Designing a minibinder against bacterial ribonuclease H

Target, bacterial ribonuclease H: MFLDLGIEQIPETYQPPEGELKKVIASTDGGCDPNPGPGGWGVVLRNGQHCKTLYGSELETTNNRMELQAVLEALRALKEPCEILIRSDSKYVIDSLSDWMWKWASKGWRISKNRVPENLDLLKEYAKEVQRHRVSFEWVKGHAGDPDNELADSLAAKGVSEAGSSGR

Starting minibinder: MRPSPLLRDPDEVYATYEEIAPDHTVLRTHELPPVPRGSDFEALEAEARRRVAALRAGGRRVRALFERWVDDDELPPR

In silico complex, binder last:
């Protein structure tokens, strides 16, 4: 017996919802310095004239985990199904979330009989969160003058700094 | 007044932090009382940072999250 009746099967496929959805653009970034070590992530969400920022910090993590965390938290911030464009400077994020995770999911969340994907916990959380949204990705060149990417980078850096000042 | 249905409702700002295990399991979740948009977010953030810093200084693994609405004068020009 599963722990609760809502012990959810982790979705193993993704079919984007159809129809009219509210549109959101999320600029995401994550960082960790040193890597592994103290990390942070940042998100700038835009919907029409509305804008929200999110950021977080984590003492012991990796660059890739923080990049994934940013996207996951962008989705968690949405109150209803949306059409959301995730703008990221991380090829790892885009490749993992748009393609690779679903291949691993189709094999029982395994790379092979003896190996599971890195960051599997975050991939499974994303698999649950993404189902009600129509998600697409756009790669952006980091540090190239895009205001929202630069703000997301600043927020991630703020998280890194806050995690790194643990002794003060 | 109806805030954006795409974002948290009501139109509030949040500071949350989680104590986590080395395997990233959440051990305990903390949230400060949220404040309305336009409130002194800096005070909420400063209080949350202080609590997070104290837990980290005591050796706890803590993941923190801060969320707020942004006024137009805080955004870079578009």
């Amino acid at each position: 017996m599963f722990l609760d009746l809502g012990i959810e099967q982790i979705p193993e496929t993704y079919q984007p919802p159809e129809g009219e959805l509210k549109k959101v653009i999320a600029s995401t970034d994550g960082g960790c310095d040193p890597n592994p070590g103290p990390g942070g992530w940042g998100v700038v969400l835009r919907n029409g004239q509305h804008c929200k920022t999110l950021y977080g910090s984590e003492l012991e993590t990796t660059n890739n985990r923080m990049e994934l965390q940013a996207v996951l938290e962008a989705l968690r911030a949405l109150k209803e199904p949306c059409e959301i464009l995730i703008r990221s400077d991380s090829k790892y994020v885009i490749d993992s979330l748009s393609d690779w995770m679903w291949k691993w999911a189709s094999k029982g969340w395994r790379i092979s009989k003896n190996r599971v994907p890195e960051n599997l916990d975050l991939l499974k959380e994303y698999a649950k969160e993404v189902q009600r949204h129509r998600v697409s990705f756009e790669w952006v060149k980091g540090h190239a003058g895009d205001p929202d990417n630069e703000l997301a980078d600043s927020l991630a850096a703020k998280g890194v700094s806050e995690a790194g000042s643990s002794g003060r | 007044m109806r805030p954006s249905p795409l974002l948290r409702d009501p139109d509030e700002v949040y500071a949350t932090y989680e104590e986590i295990a080395p395997d990233h399991t959440v051990l305990r979740t903390h949230e400060l009382p949220p404040v309305p948009r336009g409130s002194d977010f800096e005070a909420l953030e400063a209080e949350a940072r202080r609590r997070v810093a104290a837990l980290r200084a005591g050796g706890r693994r803590v993941r923190a999250l801060f969320e707020r609405w942004v006024d137009d004068d805080e955004l870079p020009p578009r």

No experiment stands behind the structures or binding outcomes described here; all are computed predictions.

1. E67Y replaces a binder strand glutamate that lies against the target's Lys52 and Leu54 and forms a salt bridge with that lysine. The modeled complex suggests that the swap loosens binding relative to the parent, meaning the best design so far, here the starting one. Tyrosine reaches both residues but cannot supply the charge pair, which probably explains the loss.

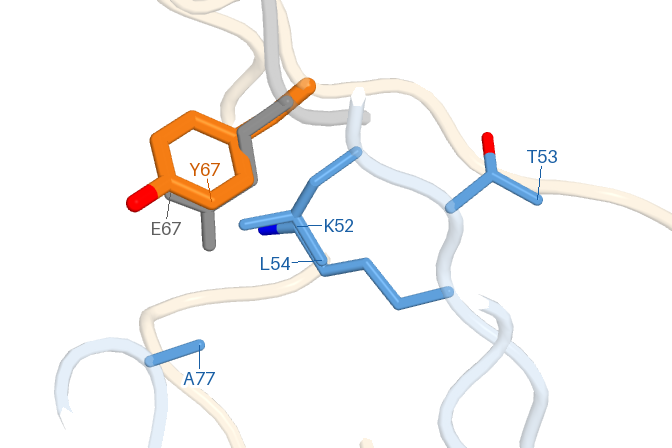
E67Y near target Lys52 and Leu54, with the old side chain gray, the new one orange and target residues blue. Only one of the repeated predictions is pictured each time, with dashes for its possible hydrogen bonds; the text goes by what most predictions agree on, which may be fewer bonds.

2. A64N changes a residue on the same strand, whose backbone pairs with that of target Ser57. By the model's reckoning, this variant is about as good a binder as the parent, which stays. Asparagine keeps the pairing, adds hydrogen bonds to Ser57 and meets target Gly56. These gains may only repay the cost of taking a polar side chain out of water.

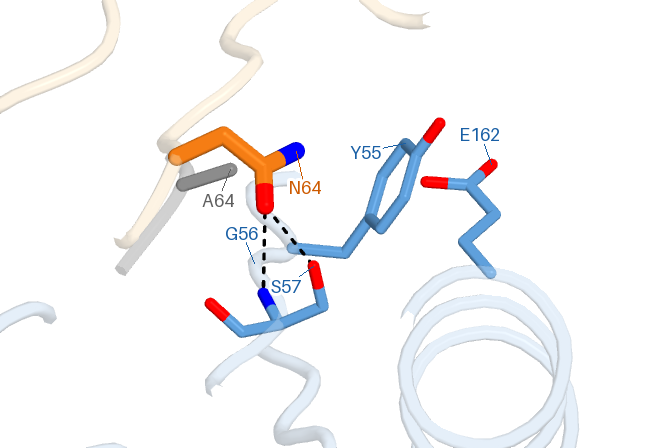
A64N beside target Gly56 and Ser57.

3. D9Y and R61H alter two binder loops: Asp9 grazes target Lys79, and Arg61 forms a salt bridge with target Glu60. With both swaps, the complex is predicted to form about as readily, and the parent stays. Tyr9 remains peripheral, and His61 gives up the bridge for a faint contact with target Glu58. That bridge seems dispensable, though the swaps could offset each other.

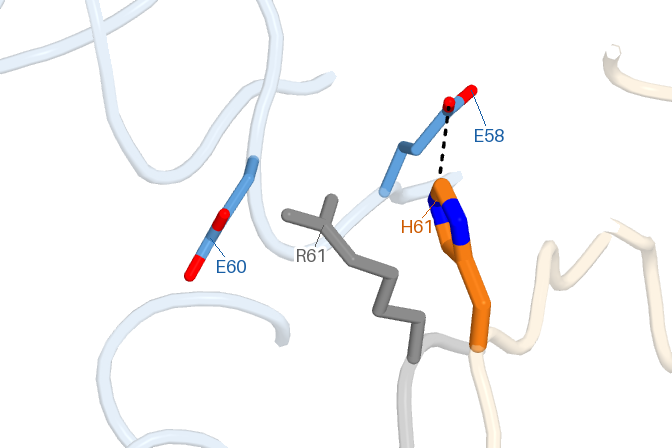
R61H with target Glu58 and Glu60.

4. S4Q changes a loop serine that hydrogen-bonds to target Asn47 and touches His50, while F66K changes a strand phenylalanine that meets target Tyr55 through both ring and backbone. The variant's predicted grip loosens. No reliable bound arrangement emerges, so its contacts are unknown. Losing aromatic packing is a plausible cause, but S4Q may contribute.

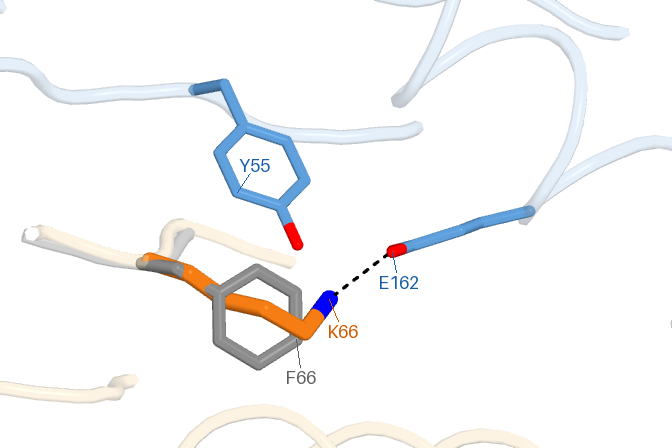
F66K with target Tyr55 and Glu162.

5. E67W and R78Y replace the glutamate bridged to target Lys52 and the binder's last residue, which sits near the like-charged target Arg46. If the binder takes on both, its engagement is expected to be severely impaired. The model cannot place this variant with confidence. Losing the Lys52 bridge would fit variant 1, although tryptophan's bulk or R78Y could also matter.

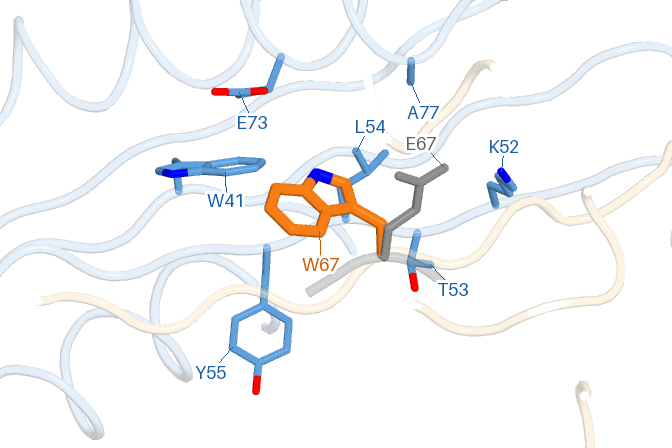
E67W laid onto the parent's pose, near target Trp41, Lys52 and Leu54.

6. L7W enlarges a loop leucine that only brushes target Lys79, and E67H replaces the glutamate paired with target Lys52. The modeled complex suggests that together they loosen binding. The binder shifts, with Trp7 settling among target residues including Val24, Leu45 and Leu78, while His67 makes only faint contacts. Binder Leu6 loses target Val24, and binder His24 its hydrogen bond to target Arg65. The new packing apparently cannot cover these losses and the missing salt bridge.

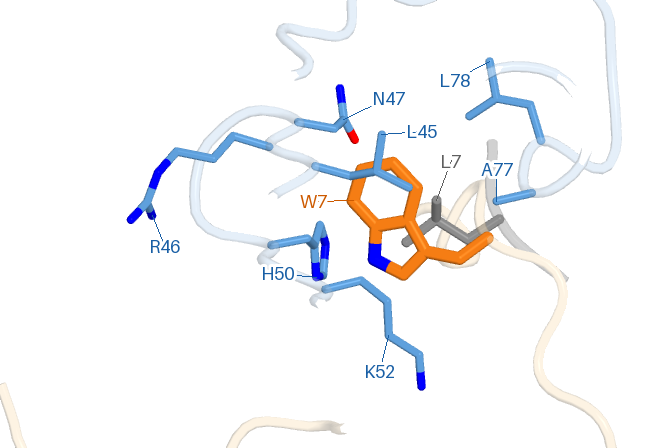
L7W among target Leu45, Asn47, His50 and Leu78.

7. R49A trims a helix arginine that hydrogen-bonds to target Tyr55 and bridges to Glu162, close to the target's positive Lys158. By the model's reckoning, the variant binds about as well as the parent, which is retained. Ala49 scarcely reaches Glu162, while binder Leu7 gains contacts with target Lys52 and Ala77. Those gains, or relief of repulsion from Lys158, may balance the lost bonds.

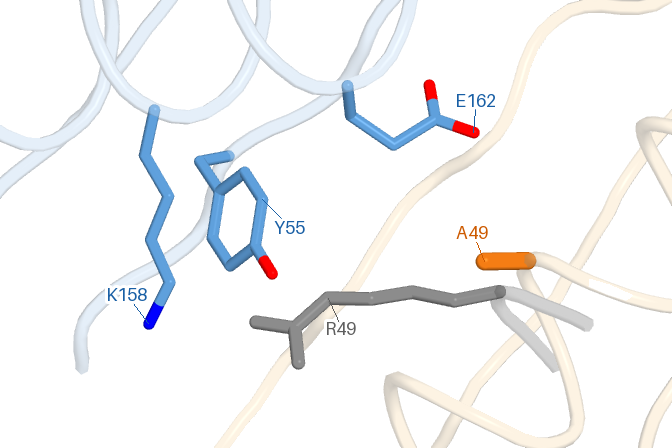
R49A with target Tyr55, Lys158 and Glu162.

8. P5L, at a loop proline resting on target Lys22 and Glu80, comes with R49A, which again removes the partner of target Tyr55 and Glu162. The complex is predicted to form about as readily, so neither swap is kept. The binder shifts, leaving Leu5 barely in reach of target Arg76. Binder Ser4 and Leu6 lose contacts, but binder Arg2 bridges to target Glu73, suggesting that this loop can trade one arrangement for a comparable one.

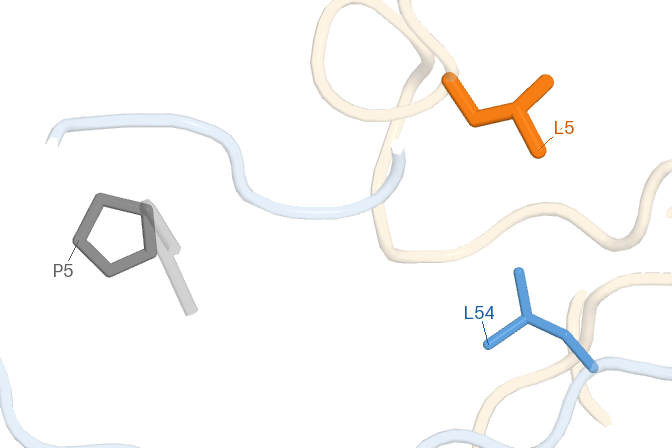
P5L with target Leu54, the parent laid onto the new pose.

9. E45D shortens a helix glutamate that forms a salt bridge with target Lys158. The variant's modeled grip on the target loosens. Aspartate carries the same charge but only skims target Tyr55 and Lys158. The likely lesson is that a charge needs enough reach to meet its partner.

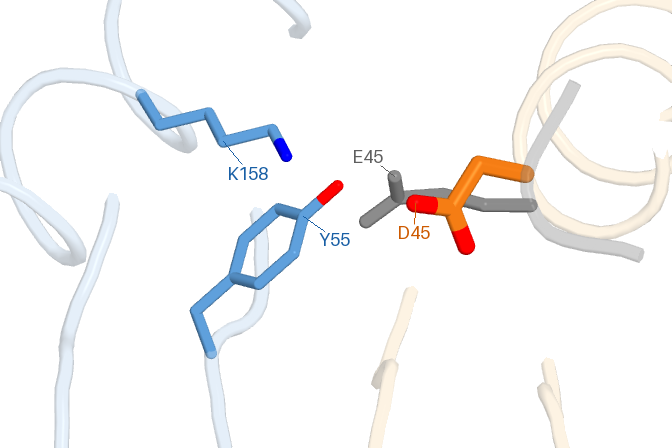
E45D beside target Tyr55 and Lys158.

10. P5V and L6F change neighbors in the binder's N-terminal loop, where Pro5 touches target Lys22 and Glu80, and Leu6 touches target Val24 and Asn47. With both, engagement is expected to be enhanced, and this variant becomes the parent. Val5 keeps proline's partners, adds target Cys82 and makes backbone hydrogen bonds with target Asn47 and Lys79. Phe6 nestles among target residues including Leu45, His50, Lys52 and Leu78. Valine offers a backbone NH that proline lacks, and phenylalanine a broader surface; either or both may be responsible.

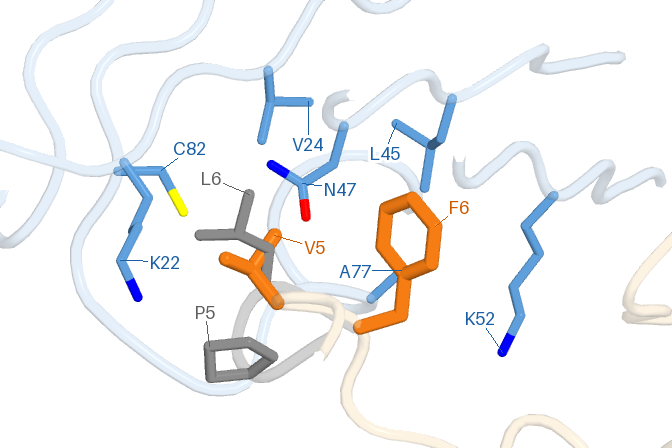
P5V and L6F with target Lys22, Leu45, Asn47, Lys52 and Cys82.

11. P3A replaces a loop proline in slight contact with target Asn47 and His50, and A64N revisits the strand position paired with target Ser57. The modeled complex suggests that the pair tightens binding, and both swaps are carried forward. Ala3 hardly meets the target, while Asn64 again adds hydrogen bonds to Ser57. Since A64N alone made little difference in the earlier parent, the gain may come from a freer loop or from the combination.

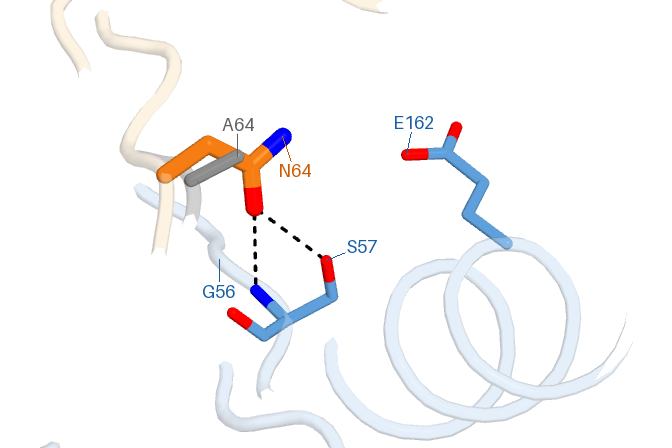
A64N near target Gly56, Ser57 and Glu162.

12. R63T replaces a strand arginine lying against target Glu58 and near Arg76, and P77I a tail proline that grazes target Pro147. By the model's reckoning, this variant is a far weaker binder than the parent. No dependable pose is found. Lost contact with Glu58 or a reshaped tail could be responsible, and the two cannot be separated.

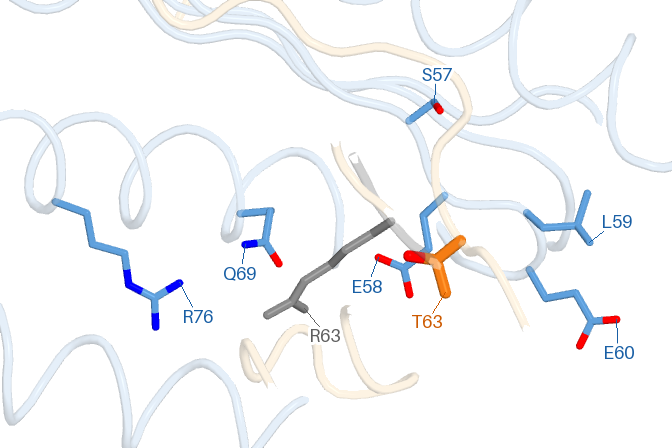
R63T laid onto the parent's pose, near target Glu58 and Arg76.

13. I20D changes an isoleucine in the binder's first strand that only just reaches target Glu58. The complex is predicted to form far less readily, and the binder's placement becomes uncertain. So slight a contact does not explain this. Aspartate might repel Glu58 or destabilize the binder's own sheet, since it suits strands poorly.

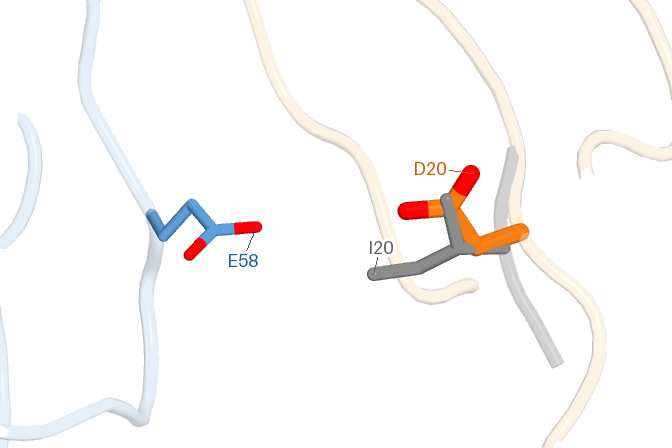
I20D beside target Glu58.

14. R56F replaces a helix arginine that hydrogen-bonds to target Ser166. The variant's computed grip loosens sharply, with no trustworthy complex to inspect. A phenyl ring cannot donate that bond, and its rigid bulk may fit poorly against this polar patch.

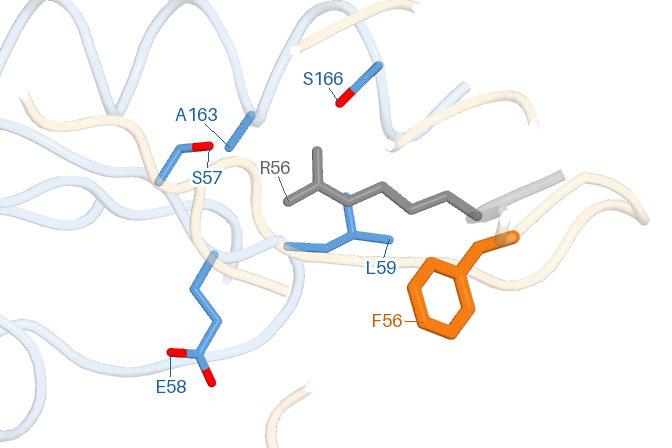
R56F laid onto the parent's pose, near target Ser57 and Ser166.

15. T16R lengthens a residue in the binder's first strand that has no steady contact with the target. If the binder takes on this swap, its engagement is expected to be enhanced, and the variant becomes the parent. Arg16 forms a salt bridge with target Glu73. Its long side chain probably helps by spanning a gap that threonine cannot, while leaving other contacts intact.

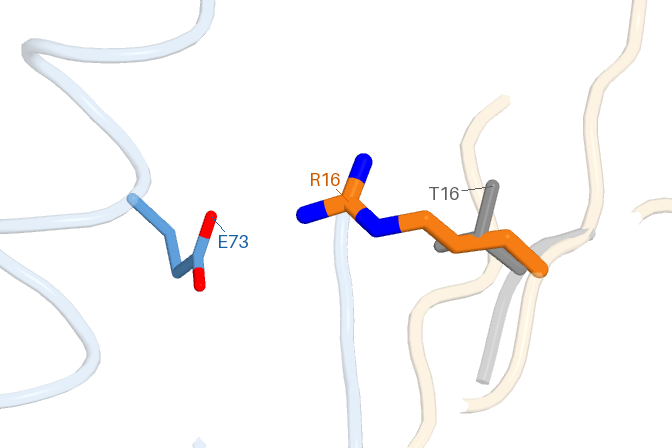
T16R with target Glu73.

16. H24G removes a loop histidine that rests on and hydrogen-bonds to target Arg65, while F66Y adds a hydroxyl to the ring against target Tyr55. The modeled complex suggests that binding loosens greatly. Tyr66 keeps the old contacts and gains a hydrogen bond to target Glu162, whereas Gly24 loses touch with the target. This points toward H24G, perhaps also through added loop flexibility, though neither swap is tested alone.

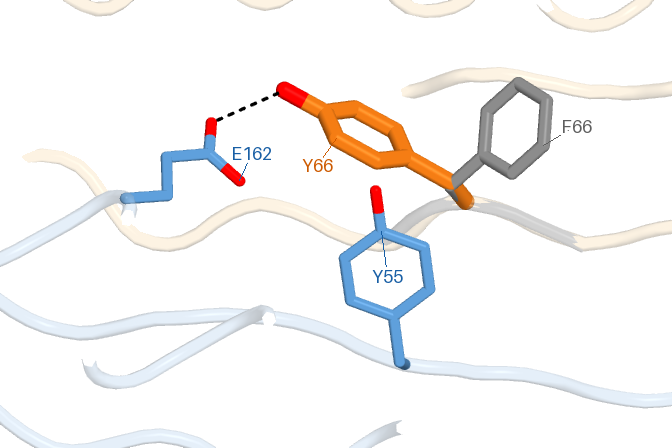
F66Y with target Tyr55 and Glu162.

17. F6Y adds a hydroxyl to the loop ring seated among target Leu45, Asn47, His50, Lys52 and Leu78. By the model's reckoning, the variant is about as good a binder as the parent, so Phe6 stays. Tyr6 retains much of the packing and hydrogen-bonds to the target backbone at Leu45, Asn47 and His50, but binder Val5 loses its bond to Asn47. That loss and the cost of burying a hydroxyl may cancel the gain.

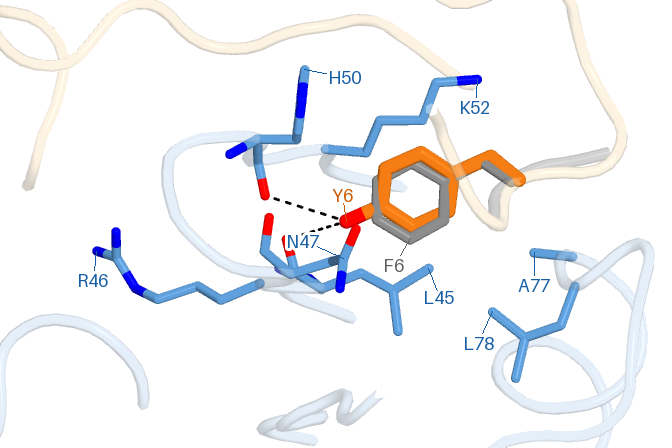
F6Y among target Leu45, Asn47, His50 and Leu78.

18. F6G strips that same ring from its site by target Leu45 and Leu78, and R68H changes a strand residue whose backbone pairs with target Thr53. With both, the complex is predicted to form far less readily. His68 keeps the pairing. Gly6 bonds only to the backbone of target Lys79, while binder Ser4 and Val5 lose their bonds to that residue. The missing ring is the likelier cause, though R68H may contribute.

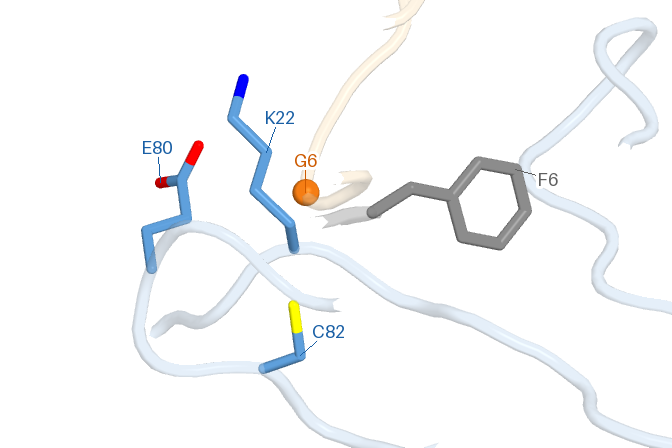
F6G with target Lys22, Glu80 and Cys82, the parent laid onto the new pose.

The best design overall is variant 15, which carries P3A, P5V, L6F, T16R and A64N. It is predicted to bind far better than the starting design, with a confidently modeled interface.

Final sequence: MRASVFLRDPDEVYARYEEIAPDHTVLRTHELPPVPRGSDFEALEAEARRRVAALRAGGRRVRNLFERWVDDDELPPR

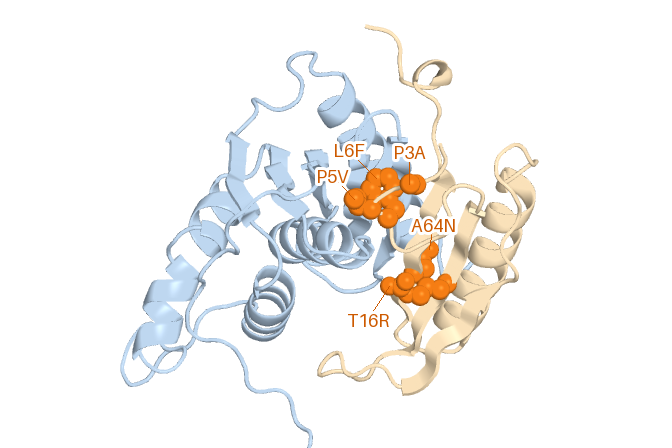
The whole final complex, with the target pale blue, the binder pale orange and side chains that differ from the start as orange spheres.

The predictions favor a binder whose residues 64 to 70 pair, backbone to backbone, with the target strand from Cys51 to Ser57. Along this edge they favor glutamate at 67 for target Lys52 and probably an aromatic ring at 66 for target Tyr55, while 64 accepts alanine or asparagine. In the N-terminal loop, they favor valine at 5 together with phenylalanine or tyrosine at 6, covering the patch around target Leu45 and Leu78.

Around this core, the model prefers polar side chains that reach their partners: binder Arg16 to target Glu73, binder Glu45 to target Lys158, binder Arg56 to target Ser166, and probably binder His24 to target Arg65. The binder's Arg49 and Arg61 appear more replaceable. The predictions argue against shortening the acid at 45, placing aspartate at 20 or phenylalanine at 56, and giving up the charge at 67. Less certainly, because the evidence comes from paired swaps, they also disfavor glycine at 6 or 24 and threonine at 63.